Client: The target is an ArnR1-like winged helix-turn-helix domain-containing protein from a Dehalococcoidia bacterium, possibly just one domain: MEMTLIGSRRASIDILFDVLTACRGRSLNESAIMAHYSLSNQQLNRDLNFMSACNLVQSDEDGRFGLTSKGELAFDQVSSAYTMLQNFQATSVG

The starting minibinder is: SMSLFELTFDVLENKDLTKDQLKQILAVMIRVFGDPGGGPPTMLGSEEDVEKVEKEVENLSTDELREFAKKPAQEYYDAYDKYFN

Predicted structure:
């Protein structure tokens, strides 16, 4: 079976990474995160709920979202993955 | 720019990759995409998950390993689509 997801609707990891990046070292409410988000408010709300369920973000009593320890790790792992994969692309390195 | 998913599959089409490089890619894919299981998609596979999978693929040919290395990303996005659709 060939890869049917290539070129599909934006890969969710990249969108979640934008949220992780926005919340690095600070706590933002949903409206502030929207400035860093490429989709609708409705989709952001769904992604924040998903990320909270995965323990990547947590909200405070004022409705601001910040990264958990797992969220910081996720940011680091995704960042490292971009770098490593770019090094292995068929760019004739070697 | 390429998404992480697109980049992964572009890299795996590089026929010059060695088996050791494919194992490194597989480990990264497990760490990022995790084990989707049957529930909500999750991120971050553990080092224990990586070690388990590395033993499972130990005797695969280079071509078999290249195909196997696509699975973490594929399964994550299949689970993600199911979770949101």

How does it sit?

Consultant: Binder helices 1 and 2 lie along the target's C-terminal helix, around Tyr82, Leu85 and Phe88. A binder loop reaches target Leu73, and helix 4 covers target Ser12, Ile13 and Phe50. All structures and outcomes here are computed by a predictive model, not measured.

Client: Each round builds on the best design so far, the parent. What about p.Leu4Glu with p.Val32Met?

Consultant: Binder Leu4 touches target Ile13, Asp14, Ala81, Tyr82 and Leu85; Val32 meets target Gln77 and Val78. The pair comes out behind in the prediction. Glu4 keeps only Tyr82, and Met32 shifts toward Ala81. A charge probably suits this greasy patch poorly, though methionine's length may contribute.

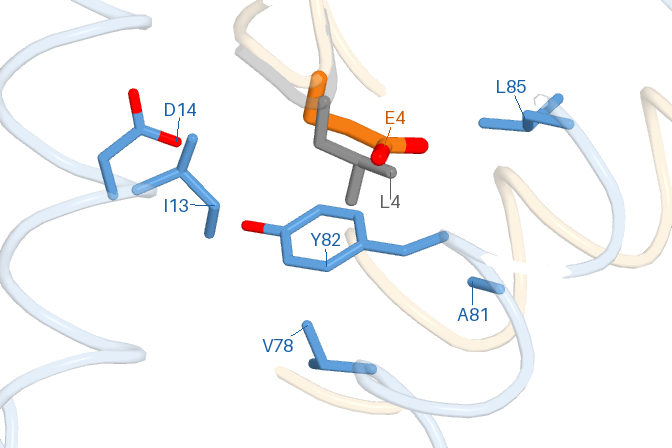
p.Leu4Glu near target Ile13, Tyr82 and Leu85, with the old side chain gray, the new orange and target residues blue. Dashes in these pictures mark polar contacts in a single prediction; only those that persist from model to model count as bonds in the text.

Client: And p.Leu4Ile with p.Phe5Tyr?

Consultant: Binder Leu4 occupies that patch, while Phe5 has no lasting contact. The prediction is essentially unchanged, so the parent stays. Ile4 keeps most of leucine's partners, suggesting another hydrophobic residue can serve, and Tyr5 only grazes target Ile6.

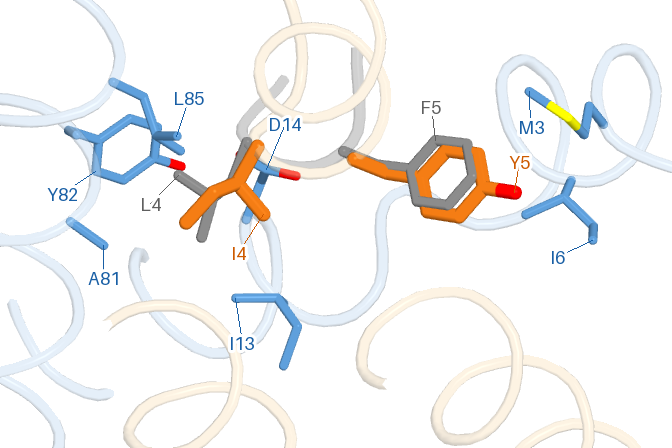
p.Leu4Ile and p.Phe5Tyr with target Ile6, Ile13 and Tyr82.

Client: What do p.Phe9His and p.Phe33Leu do?

Consultant: Binder Phe9 has no regular partner; Phe33 rests against target Ile13. The variant scores level with the parent. His9 brushes target Met3 and Leu33 lets go of Ile13, so that contact seems dispensable.

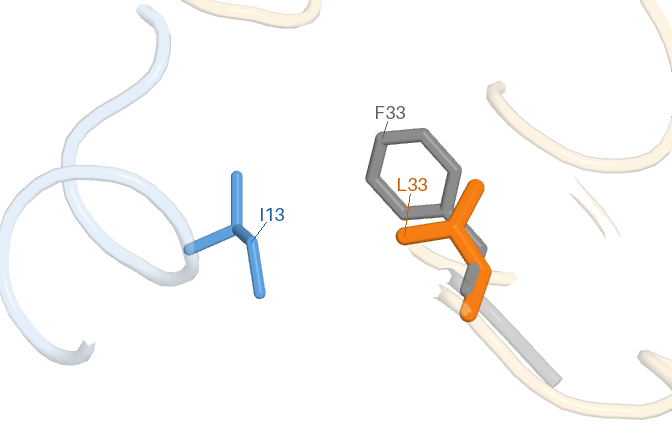
p.Phe33Leu beside target Ile13.

Client: How about p.Met2Phe, p.Met43Arg and p.Tyr76Ile?

Consultant: Binder Met2 skims target Tyr82 and Gln89, while Met43 and Tyr76 both meet target Ile13. The calculation disfavors this set. Phe2 behaves like methionine, but Arg43 and Ile76 disengage and the binder shifts. Losing two hydrophobic supports together may be the cause.

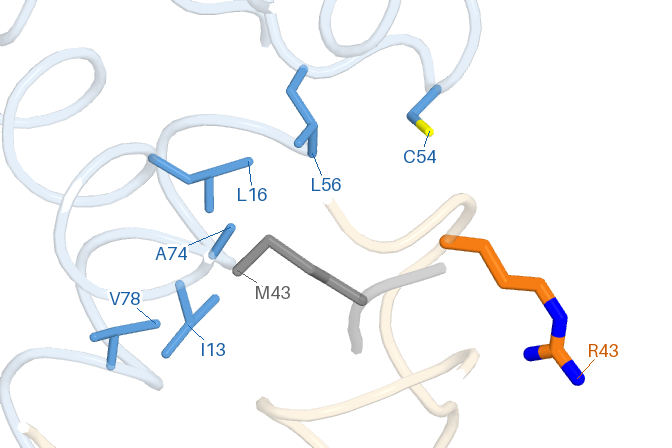
p.Met43Arg among target Ile13, Leu16 and Leu56.

Client: Next, p.Asp10Gln, p.Gln21Arg and p.Tyr77Thr?

Consultant: Binder Asp10 hydrogen-bonds to target Gln89, Gln21 touches target Phe88, and Tyr77 engages target Ser12 and Ile13. The modelled interface holds steady. Gln10 and Arg21 keep those partners, while Thr77 finds target Leu5, perhaps offsetting its losses.

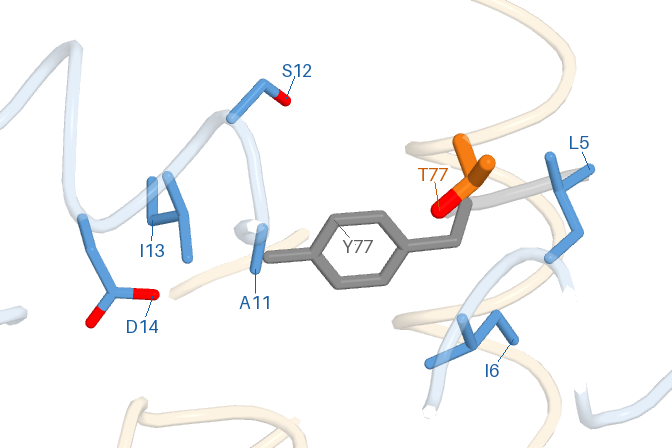
p.Tyr77Thr with target Leu5, Ser12 and Ile13.

Client: What if p.Gln21Arg comes with p.Met2Arg and p.Pro36Lys?

Consultant: Binder Gln21 lies on target Phe88, Met2 grazes target Tyr82 and Gln89, and Pro36 has no stable contact. The calculation has no real preference. Each replacement repeats that pattern, so these probably peripheral sites appear to accept charge.

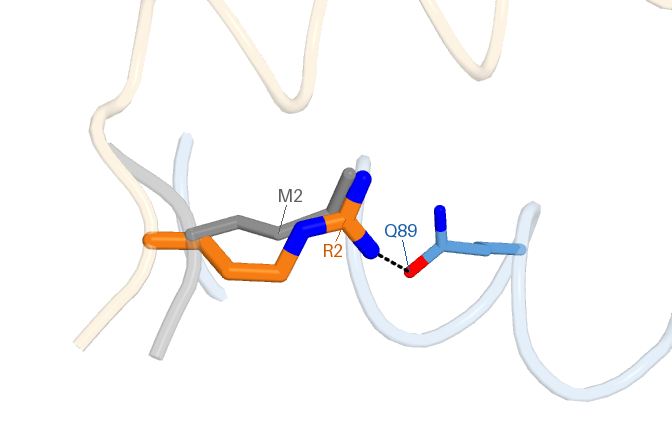
p.Met2Arg near target Gln89.

Client: And p.Met43Leu with p.Tyr83Met?

Consultant: Binder Met43 contacts target Ile13, and Tyr83 contacts target Phe50. The prediction is about even, leaving the starting design as parent. Both contacts survive, plausibly because both replacements are hydrophobic.

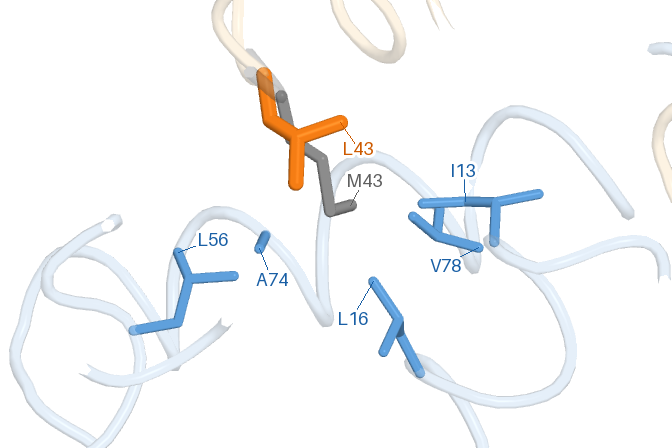
p.Met43Leu among target Ile13, Leu16 and Leu56.

Client: What happens with p.Val28Ala and p.Val32Ala?

Consultant: In binder helix 2, Val28 faces target Ala81 and Met84, and Val32 faces target Gln77 and Val78. The modelled interface improves, and this becomes the parent. The alanines keep those partners, while binder Met2 and Phe5 gain backbone hydrogen bonds to target Tyr82 and Asp14, respectively. Smaller side chains may let the helices settle together, though neither change is tested alone.

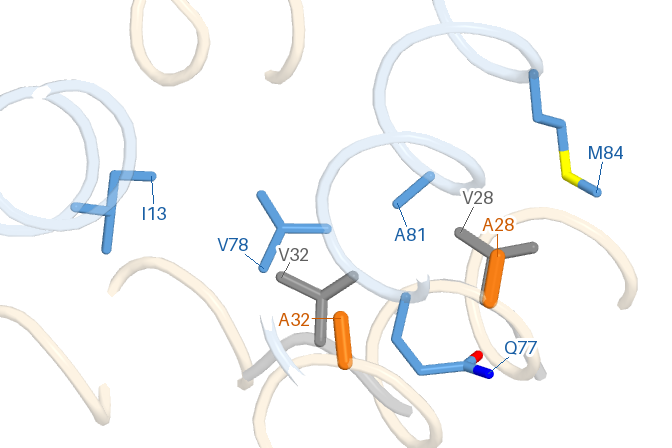
p.Val28Ala and p.Val32Ala facing target Gln77, Val78, Ala81 and Met84.

Client: How do p.Leu44Phe and p.Phe84Ala fare?

Consultant: Binder loop residue Leu44 sits against target Lys70, Leu73, Ala74 and Gln77; Phe84, in helix 4, meets target Phe50. The variant scores far below the parent. Phe44 retains its neighbors, but Ala84 leaves Phe50 and only brushes target Arg46. The newly gained backbone bonds also vanish. Lost aromatic packing is a likely cause, although bulk at 44 could matter.

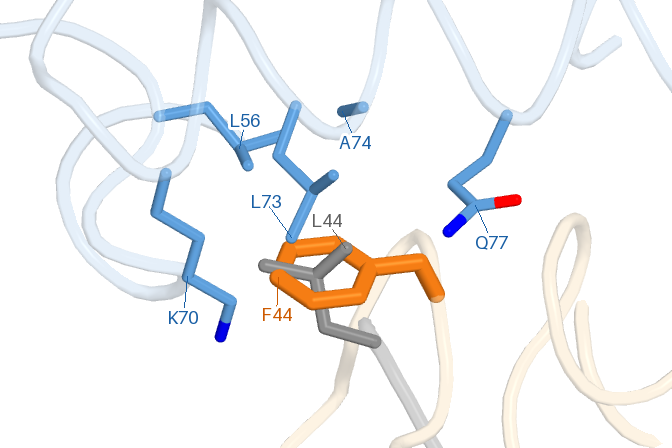
p.Leu44Phe against target Lys70, Leu73, Ala74 and Gln77.

Client: What about p.Met29Glu, p.Phe84Leu and p.Asn85Gln?

Consultant: Binder Phe84 rests on target Phe50, while Met29 and Asn85 lightly touch target Ala81 and Arg46, respectively. This is expected to be a much weaker binder. Leu84 trades Phe50 for Arg46, and the other two lose contact. That again suggests a ring matters at 84, but placing glutamate near a hydrophobic surface may also cost.

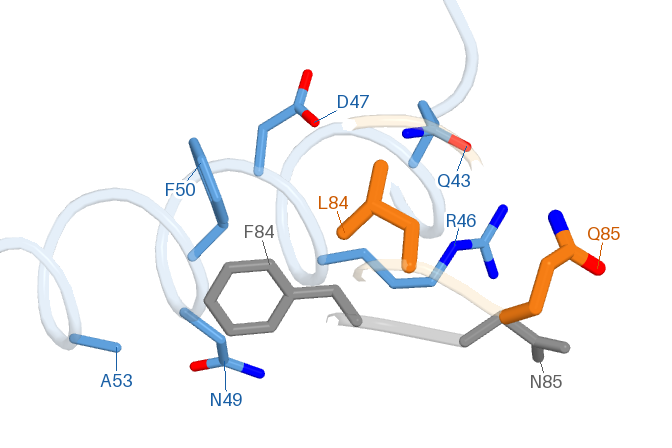
p.Phe84Leu and p.Asn85Gln near target Arg46 and Phe50.

Client: And p.Leu7His, p.Val11His and p.Phe33Val?

Consultant: Binder Leu7 nestles among target Tyr82, Leu85, Gln86 and Gln89. Val11 meets target Leu85, Phe88 and Gln89, and Phe33 meets target Ile13 and Val78. The modelled interface deteriorates sharply. His7 loses both glutamines and Val33 loses Val78, although His11 adds a hydrogen bond to Leu85's backbone. Polar rings probably cover this largely hydrophobic stretch poorly.

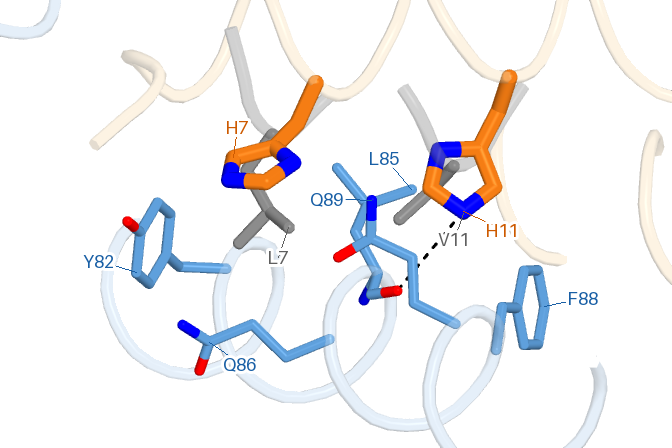
p.Leu7His and p.Val11His along target Tyr82, Leu85, Phe88 and Gln89.

Client: What of p.Leu4Met, p.Leu7Tyr and p.Tyr83Met?

Consultant: Binder Leu4 now touches target Ile13, Asp14 and Tyr82, Leu7 sits as before, and Tyr83 lacks a steady partner. The variant roughly ties with the parent in the prediction. Met4 trades Ile13 for target Leu85, Met83 reaches target Phe50, and Tyr7 covers Leu85 while hydrogen-bonding to target Gln89. Tyrosine apparently offers enough nonpolar surface to replace leucine.

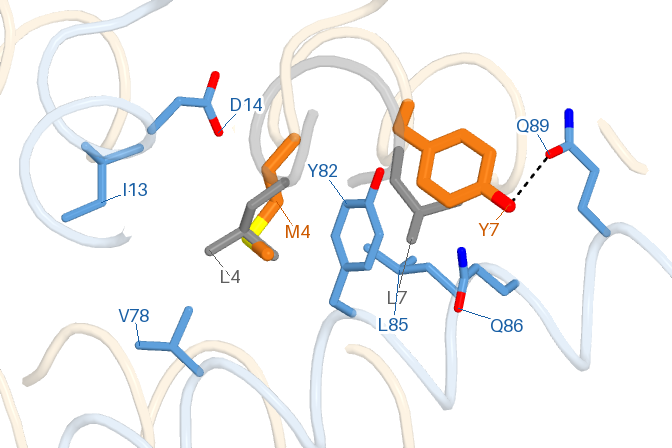
p.Leu4Met and p.Leu7Tyr with target Tyr82, Leu85 and Gln89.

Client: Then p.Leu7Ser, p.Asp81Trp and p.Asn85Val?

Consultant: Binder Leu7 spans target Tyr82 to Gln89, and Asp81 forms a salt bridge with target Arg46, which binder Asn85 skims. The calculation strongly disfavors the trio. Ser7 hardly reaches the target, Trp81 and Val85 make no lasting contact, and the binder moves. Both the lost packing and the broken salt bridge could contribute.

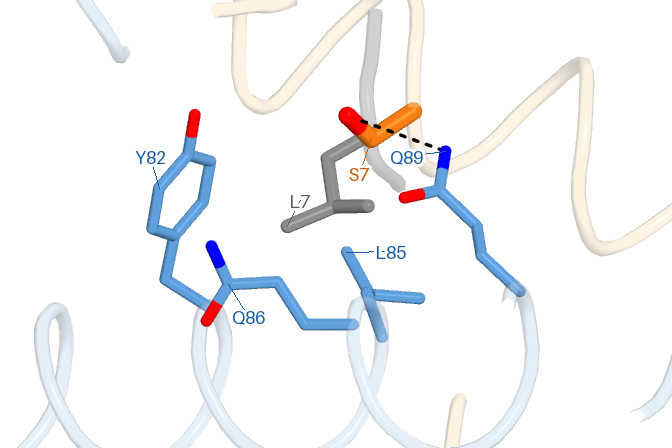
p.Leu7Ser opposite target Tyr82, Leu85, Gln86 and Gln89.

Client: How about p.Asp10Glu, p.Lys52Ala and p.Tyr80Trp?

Consultant: Binder Asp10 hydrogen-bonds to target Gln89, and Lys52, in helix 3, has no partner. Tyr80 touches target Ser12 and Phe50 and hydrogen-bonds to target Arg46 and Asp47. The prediction hardly moves, so the parent stays. Glu10 keeps its bond; Trp80 loses its hydrogen bonds but retains most packing, which may be enough.

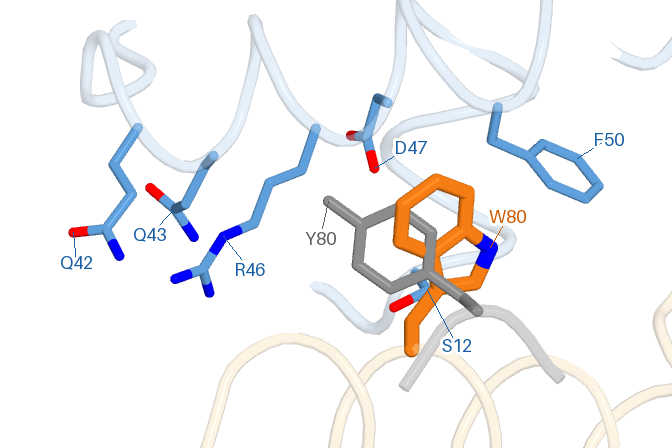
p.Tyr80Trp among target Ser12, Arg46, Asp47 and Phe50.

Client: And p.Leu7Ser with p.Arg31Lys?

Consultant: Binder Leu7 fills its site around target Leu85, and Arg31 grazes target Gln77. The pair comes out far behind in the prediction. Ser7 keeps only Leu85, and binder Asp10 loses its bond to target Gln89. Since Lys31 preserves the charge and rests against Gln77, the small, polar serine is the likelier cause.

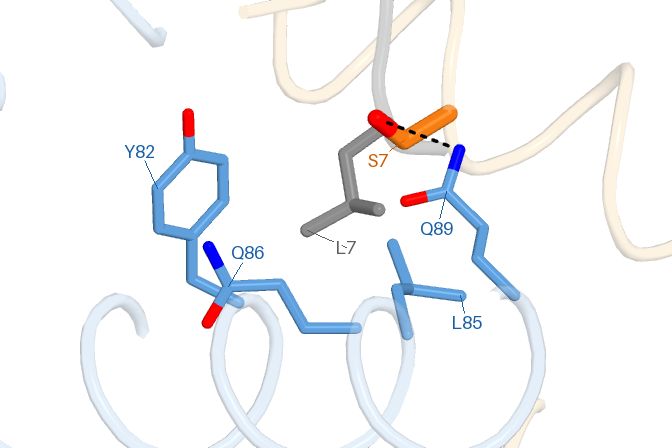
p.Leu7Ser beside target Tyr82, Leu85, Gln86 and Gln89.

Client: What do p.Thr8Ile, p.Thr62Lys and p.Asn85Gln give?

Consultant: Binder Thr8 just reaches target Leu85, Thr62 has no stable contact, and Asn85 brushes target Arg46. This set scores above the parent and replaces it. Ile8 lightly touches target Ile13 and Leu85, while Lys62 and Gln85 have no steady partners. Elsewhere, binder Pro41 gains target Cys54, and binder Tyr83 gains target Phe50 and Ala53. Extra hydrophobicity at 8 may help, but the contacts offer no clear explanation.

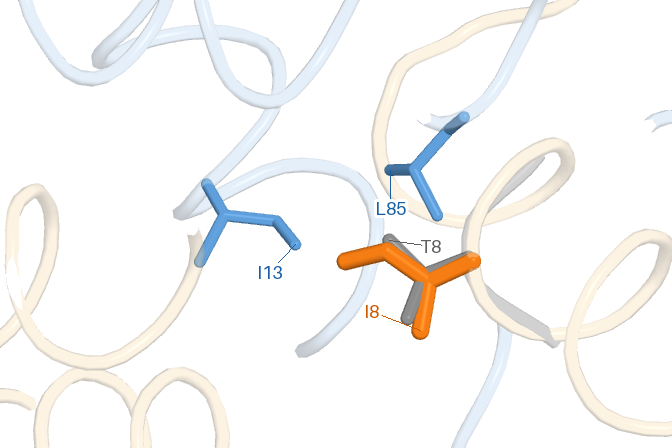
p.Thr8Ile near target Ile13 and Leu85.

Client: What about p.Lys23Glu, p.Ala32Val and p.Tyr80Trp?

Consultant: Binder Lys23 has no regular partner, Ala32 meets target Gln77 and Val78, and Tyr80 lies against target Ser12 and Phe50 while hydrogen-bonding to target Asp47. The modelled interface deteriorates. Glu23 stays unengaged, Val32 keeps the same neighbors, and Trp80 exchanges Asp47 for target Arg46. Binder Met2 and Ser3 also lose hydrogen bonds. Tryptophan is tolerated in an earlier round, so renewed bulk at 32 is a plausible, unproven cause.

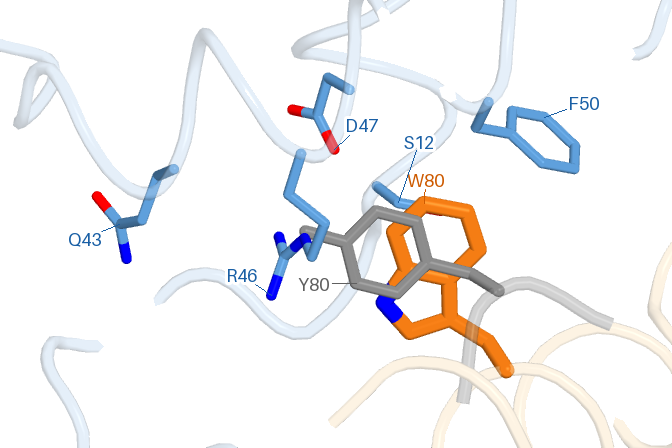
p.Tyr80Trp with target Ser12, Arg46, Asp47 and Phe50.

Client: Which design leads overall?

Consultant: The one carrying p.Thr8Ile, p.Val28Ala, p.Val32Ala, p.Thr62Lys and p.Asn85Gln. It comes out far ahead of the start in the prediction, with a confidently modelled interface: SMSLFELIFDVLENKDLTKDQLKQILAAMIRAFGDPGGGPPTMLGSEEDVEKVEKEVENLSKDELREFAKKPAQEYYDAYDKYFQ

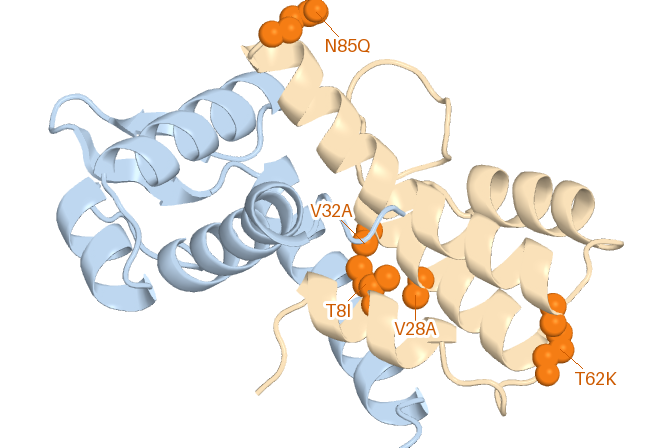
The final complex, with the target pale blue, the binder pale orange and side chains that differ from the start as orange spheres.

Client: So what does this target want from a binder?

Consultant: The predictions favor a hydrophobic face on helix 1, with binder positions 4, 7 and 11 covering target Ile13, Tyr82, Leu85 and Phe88. Leucine, isoleucine or methionine serves at 4, and leucine or tyrosine at 7. They favor alanines together at binder 28 and 32, against the target helix from Gln77 to Met84. Nonpolar loop residues at 43 and 44 and aromatic rings at 76, 80 and 84, around target Phe50, complete the interface.

Because the changes come in groups, individual blame is inferred. Still, the calculation disfavors designs with serine or histidine at binder 7, histidine at 11, charge at 4, 29 or 43, added bulk at 32, or no ring at 84.